# Side-chain swaps in a minibinder against a bacterial nucleoside phosphorylase

A glycine lies in a strand of the binding site on the target, bacterial pyrimidine/purine nucleoside phosphorylase. With no side chain, it leaves its backbone accessible between a phenylalanine and a threonine.

Target sequence: MSFSVNHYFDNKVTSIAFESAQGPCTSGVMSPGEYTFGTTQHELMKVVEGELVVKLPNSDEWTSYPAGTEFEVEANVSFDVKVSVATAYLCFYS

Starting minibinder, 84 residues: SVSNPPATRREMRRLARRIRALIDEGRPFDGELNDFVGYAAQFKRAGRRDEMVAEARVLIAELSKSDSEAAKNIAAMIRRRFLD

Predicted structure:
């Protein structure tokens, strides 16, 4: 059985889906760029290496999330991300 | 940035149909949704609101063909982000 691999935004973002001890998870990398993501579930985003600068729904401000930090996003919303350096992350779905 | 609007809009319409099909099949559609939302946001940033709105409405219309709660939730999100 091979892992499910997803590519987004013309391969600028790639992730691998797996079941973790904490539940469904993806591990991925975002290339530098600007992205808008839609959610179908609640997400816990953990930045592993690099930095995501994020504008969450209901916020007028961009917030930096460097390696070792995390943020949450509600289900069925969209959020914006700016990436200046290739960034690795984990995302947990609930 | 939207370098080829007609081609991008054709791709968005393909994604809209694909998202509805995946929802009806009970299959993951996160990638297709993210691509669609990303293209819509690119049109908005490029000042091409009428094109963005037109394609957002196409996705909402496709989703209305599904009885799924997932389709209803996504349609509401698209409306909030791109039509309101």

The binder meets the target mainly through helices 2 and 4. On helix 2, D30 hydrogen-bonds to target T40, N34 to the backbone of target G38, and D35 to the backbone of target F9. Helix 4 lies against target N76, V77, S78 and D80. Each variant is built on and compared with the running best, initially the starting design. All structures and binding effects described here are computed and would need to be confirmed by experiment.

## 1. R45Y

Binder R45, on helix 2, only grazes target E34 and T36 and is swapped for tyrosine. The change is predicted to diminish binding, and the starting design is retained. The variant cannot be placed reliably on the target, so its contacts are unknown. A flexible, positive side chain may suit the neighborhood of acidic target E34 better than an aromatic ring.

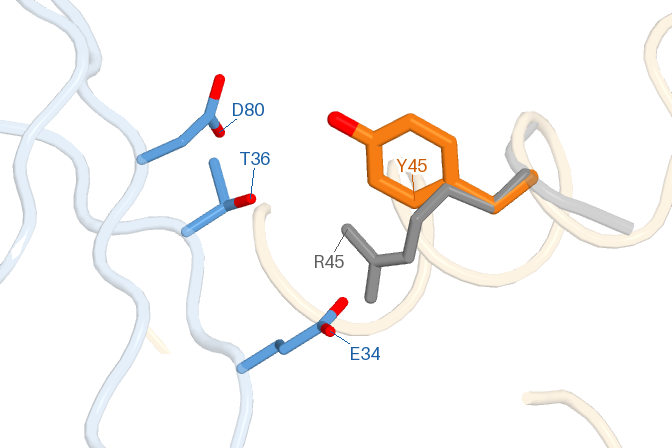
Binder swap R45Y, with the old side chain in gray, the new one in orange, and target E34, T36 and D80 in blue. Here and below, any dashes link polar atoms that lie close in one sampled model; only those that persist from model to model count as bonds in the text.

## 2. K44E

This swap reverses the charge of binder K44, a helix 2 residue with no lasting target contact. The modelled interface improves, and K44E is carried forward. E44 makes no stable contact either, while binder R81 trades its hydrogen bond to target S78 for packing. These contacts do not explain the gain.

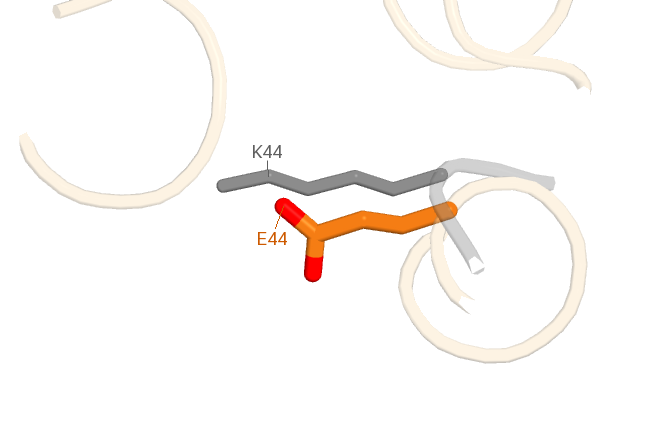
Binder swap K44E, with no target residue near enough to draw.

## 3. D67P

Proline replaces binder D67, a loop residue that does not engage the target. Predicted binding is about the same, so the swap is not kept. P67 also stays out of the interface, and the loop appears to tolerate its more restricted backbone.

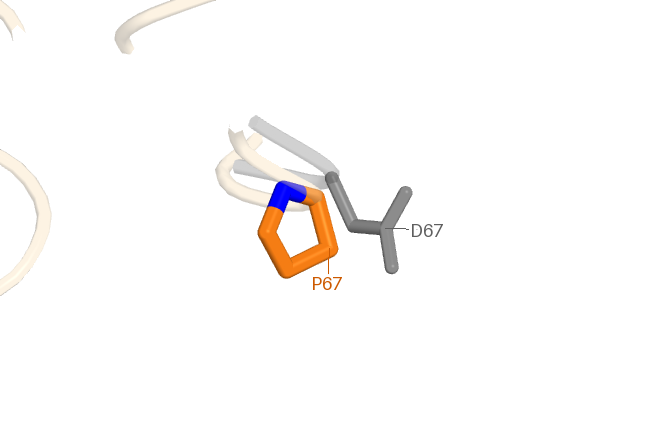
Binder swap D67P, with no target residue within drawing range.

## 4. R80E

On helix 4, binder R80 hydrogen-bonds to the backbone of target N76. Swapping it for glutamate leaves predicted binding essentially unchanged, and the running best keeps arginine. E80 has no persistent target contact, which suggests that the lost bond contributes little.

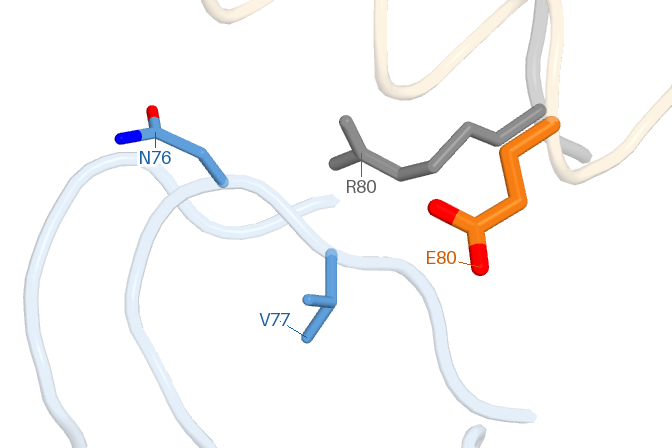
Binder swap R80E beside target N76 and V77.

## 5. G31V and N34S

Two helix 2 residues change together. Binder G31, which brushes target Y8, becomes valine. Binder N34, which rests on target F37 and hydrogen-bonds to the backbone of target G38, becomes serine. The pair is predicted to boost binding greatly, and both swaps join the running best.

V31 packs against target N6 and Y8, while S34 keeps the backbone bond and contacts target Y8 and F37. Binder L33 now meets target G38 and binder V37 reaches target F37, although binder R81 loses its packing with target S78. Valine plausibly fills space that glycine leaves empty, and the shorter serine may let the helix settle closer. This variant alone cannot divide the credit.

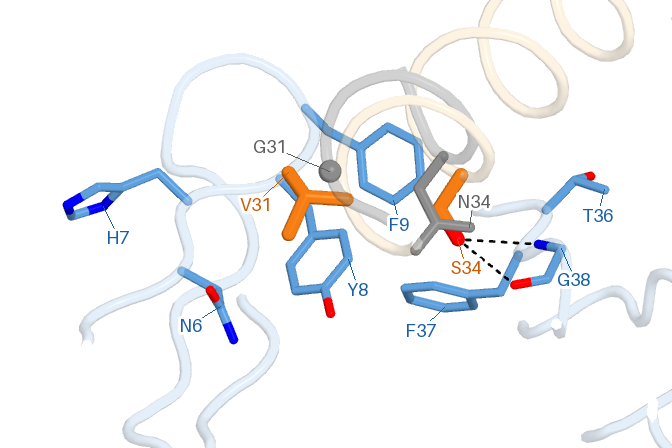
Binder swaps G31V and N34S among target residues including N6, Y8, F37 and G38.

## 6. D30L

Binder D30, the helix 2 hydrogen-bond partner of target T40, is changed to leucine. The modelled interface deteriorates, and aspartate stays. L30 leans on target T39, but its side chain cannot form hydrogen bonds. The added nonpolar contact apparently fails to make up for the polar one it replaces.

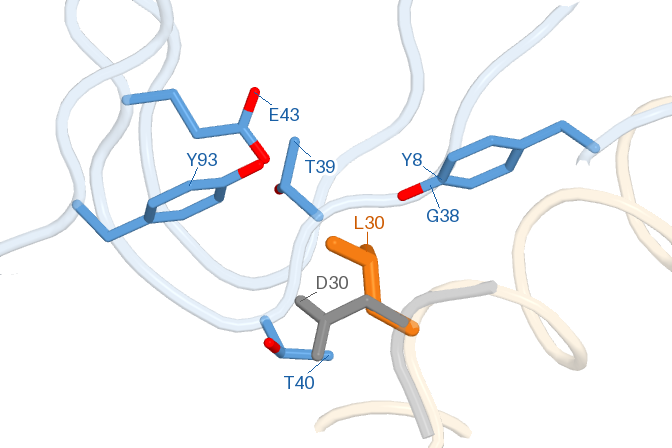
Binder swap D30L with nearby target residues, including T39, T40, E43 and Y93.

## 7. D35F

Phenylalanine takes the place of binder D35, which hydrogen-bonds from helix 2 to the backbone of target F9. This is predicted to diminish binding sharply, and the variant is dropped. The binder adopts a different pose, with F35 against target Y8, F9, V13 and F37. Although the ring finds hydrophobic partners, its bulk and the missing backbone bond probably disrupt the original fit.

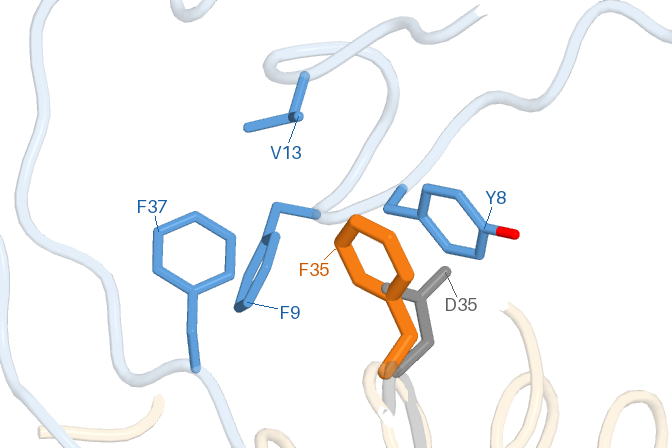
Binder swap D35F near target Y8, F9, V13 and F37, with the old binder laid onto the new pose.

## 8. S34M

Binder S34 sits against target Y8 and F37 and bonds to the backbone of target G38. With methionine in its place, the modelled interface deteriorates severely, so serine is retained. M34 still touches both rings but lacks the hydrogen bond. Packing is also lost between binder L33 and target G38, and between binder V37 and target F37, as though the longer side chain props the helix away from the strand.

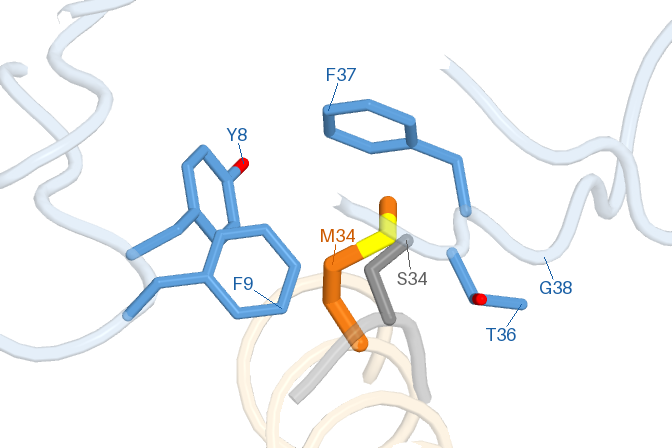
Binder swap S34M facing target Y8, F9, T36, F37 and G38.

## 9. L33Y and R80Q

Binder L33, lying over target G38, becomes tyrosine, and binder R80, bonded to the backbone of target N76, becomes glutamine. Together they are predicted to diminish binding greatly, and neither is kept.

Y33 contacts target G38 and T40, while Q80 has no regular partner. Binder R45 gains a hydrogen bond to target T36, but binder V37 comes off target F37. Since R80E loses the same backbone bond with little effect, crowding by the tyrosine is the likelier cause, though L33Y is not tested alone.

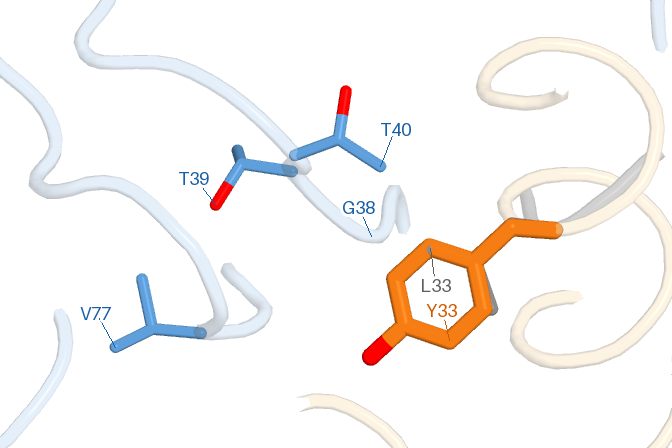
Binder swap L33Y alongside target G38, T39, T40 and V77.

## 10. S34N

Binder S34, which contacts target Y8, F37 and the G38 backbone, reverts to asparagine while binder V31 remains. The modelled interface deteriorates, and the running best is unchanged. N34 makes the same contacts, including the hydrogen bond, yet binder L33 and V37 lose their packing against target G38 and F37, respectively. Serine therefore contributes in its own right to the predicted gain of variant 5, probably by making that bond from a shorter reach.

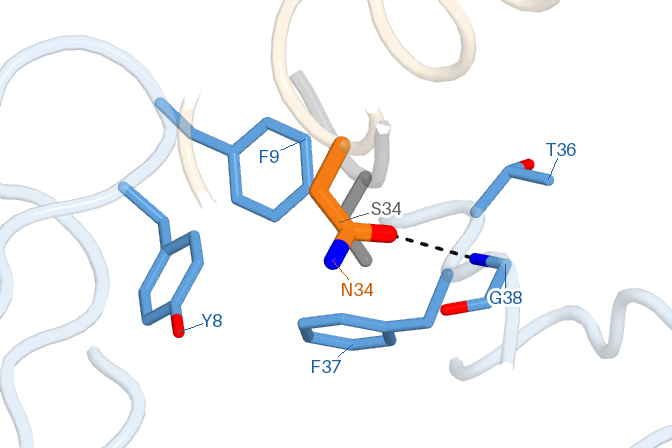
Binder swap S34N next to target Y8, F9, T36, F37 and G38.

## 11. A54S

On helix 3, binder A54 has no sustained contact with the target and is swapped for serine. The modelled interface is neither better nor worse, and alanine stays. S54 likewise finds no target partner, so its hydroxyl presumably has nothing to add.

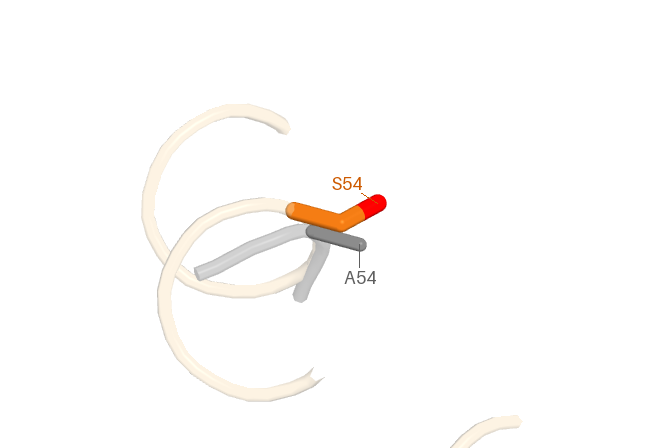
Binder swap A54S, too far from the target for any target residue to be drawn.

## 12. G38N

The binder's own G38, on helix 2, makes only glancing contact with target F9 and T36. Replacing it with asparagine is predicted to boost binding strongly, and this variant becomes the running best. N38 packs against target F9 and hydrogen-bonds to the backbone of target T36, while binder S34 also gains contact with target F9. The amide seems to bridge a gap, supplying a polar partner for the strand and some surface for the aromatic ring.

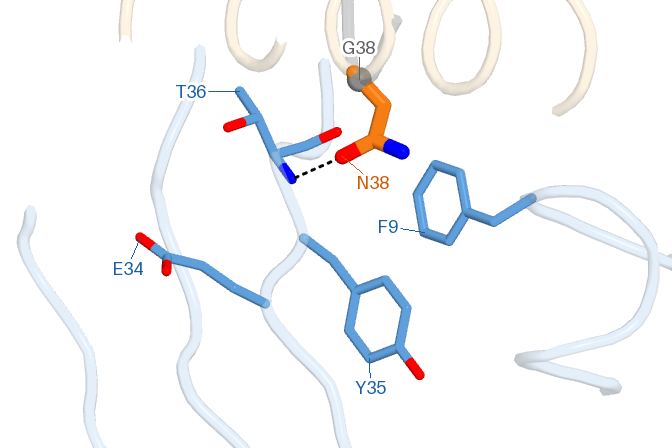
Binder swap G38N near target F9, E34, Y35 and T36.

## 13. N38G and E51F

Binder N38, which contacts target F9 and the T36 backbone, returns to glycine, and binder E51, outside the interface on helix 3, becomes phenylalanine. The modelled interface deteriorates markedly, and both swaps are discarded. The glycine only skims target F9 and T36, binder S34 loses contact with target F9, and F51 does not engage the target. Undoing the previous gain could account for the result, although a cost from E51F cannot be excluded.

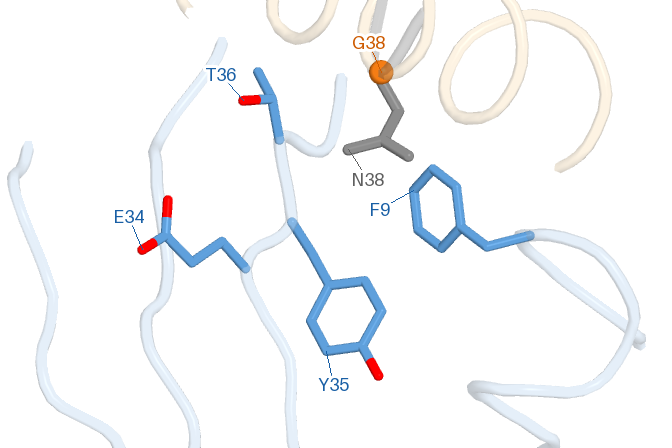
Binder swap N38G near target F9, E34, Y35 and T36.

## 14. S34T and Q42E

Threonine replaces binder S34, now nestled against target Y8, F9 and F37 and bonded to the target G38 backbone. Glutamate replaces binder Q42, a helix 2 residue without a consistent target contact. The combination is predicted to diminish binding steeply and is not carried forward.

T34 preserves the contacts of serine, and E42 makes none that last. However, hydrogen bonds disappear between binder D30 and target T40, binder D35 and target F9, and binder R80 and target N76. Threonine's extra methyl group may nudge the binder out of alignment, but its effect cannot be separated from that of the new negative charge.

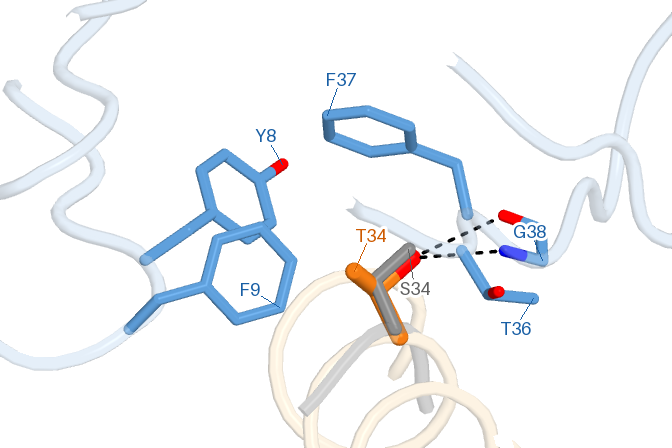
Binder swap S34T surrounded by target Y8, F9, T36, F37 and G38.

## 15. L33E

Binder L33, which covers target G38 from helix 2, is swapped for glutamate. The modelled interface deteriorates greatly, and leucine is kept. No dependable bound arrangement emerges, so new contacts cannot be assigned. One plausible reason is the cost of burying a carboxylate against a glycine that offers no compensating charge.

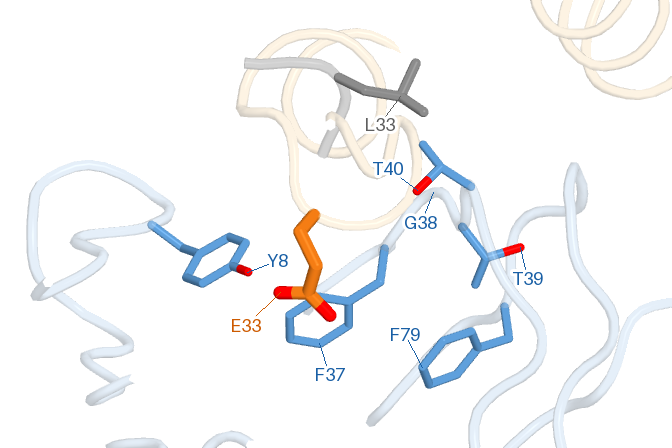
Binder swap L33E, laid onto the earlier design's pose, near target residues including F37, G38, T39 and F79.

## 16. N73M

Binder N73 rests against target N76 from helix 4 and is changed to methionine. Predicted binding holds roughly level, and the running best keeps asparagine. M73 packs against the same target residue, suggesting that this contact does not depend on the binder's amide group.

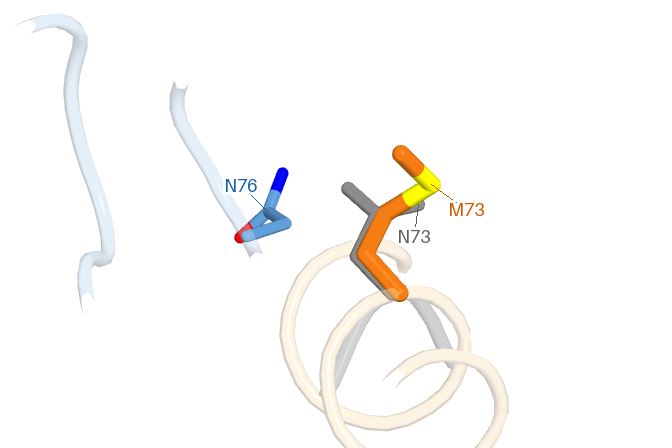
Binder swap N73M beside target N76.

## 17. N38M

Methionine is substituted for binder N38, which touches target F9 and bonds to the backbone of target T36. The swap is predicted to diminish binding and is set aside. M38 spreads across target F9, E34, Y35 and T36 without the hydrogen bond, and binder R45 loses its packing against target E34. Broader contact appears to be worth less here than a well-placed polar group.

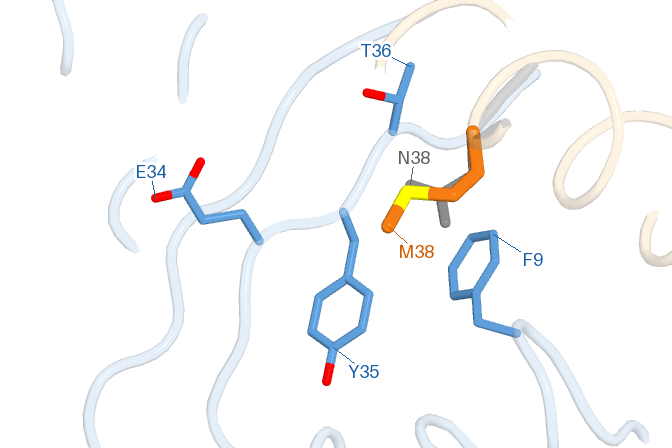
Binder swap N38M with target F9, E34, Y35 and T36.

## 18. S34M

Methionine is tried again at binder S34, this time with binder N38 present and the serine contacting target Y8, F9, F37 and the G38 backbone. The modelled interface deteriorates sharply, and serine remains.

M34 retains target Y8 and F37 but loses F9 and the backbone bond. Binder D30, L33 and V37 lose their respective contacts with target T40, G38 and F37, while binder R81 gains packing with target S78 and a salt bridge to target D80. The bulky side chain again seems to unseat helix 2, and the gains on helix 4 do not compensate.

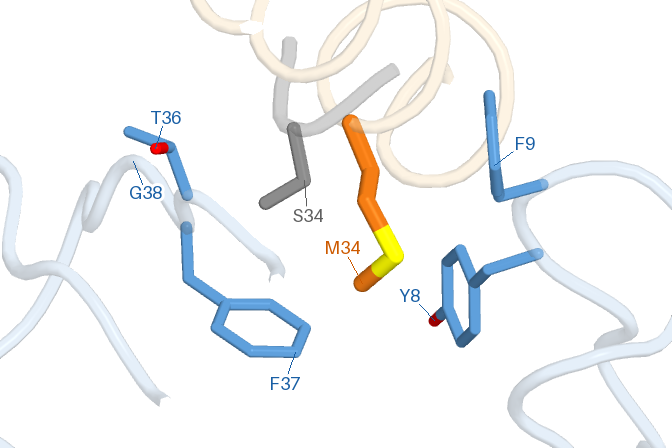
Binder swap S34M set against target Y8, F9, T36, F37 and G38.

## The final design

The overall best is variant 12, which carries G31V, N34S, G38N and K44E. It is predicted to bind far better than the starting design, and its interface is modelled with confidence.

Final sequence: SVSNPPATRREMRRLARRIRALIDEGRPFDVELSDFVNYAAQFERAGRRDEMVAEARVLIAELSKSDSEAAKNIAAMIRRRFLD

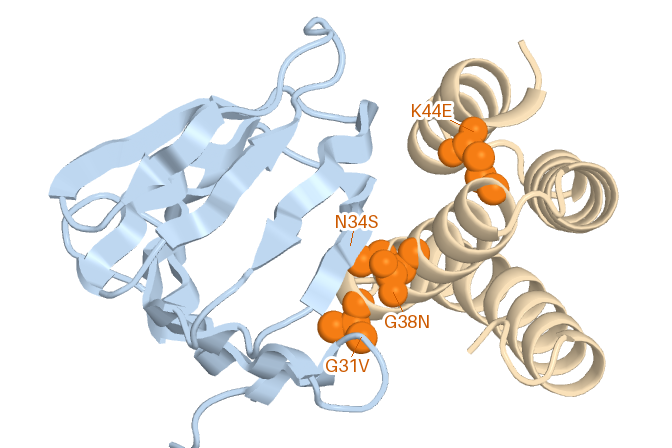
The whole final complex, with the target in pale blue, the binder in pale orange, and side chains that differ from the start as orange spheres.

## What this target wants from a binder

The predictions favor a helix seated closely against the target strand from T36 to G38 and the neighboring rings of Y8 and F9. Short polar side chains on the binder supply the hydrogen bonds: S34 to the backbone of target G38, N38 to that of target T36, D35 to that of target F9, and D30 to target T40. Around them, binder F29, V31, L33, V37 and A41 provide nonpolar packing, and binder R45 forms a salt bridge with target E34.

Glutamate is favored over lysine at binder position 44, for reasons the contacts do not reveal. Helix 4 adds contacts with target N76 and V77, but tolerates the single swaps tried at binder positions 73 and 80.

The predictions disfavor exchanging the hydrogen-bonding residues at binder positions 30, 34, 35 and 38 for hydrophobic ones, even when the replacement touches more of the target. They also argue against tyrosine at binder position 45, and against a negative charge or, less certainly, an aromatic ring at position 33. Binder position 34 appears to need a side chain that is both small and polar, and serine fares best of those tried.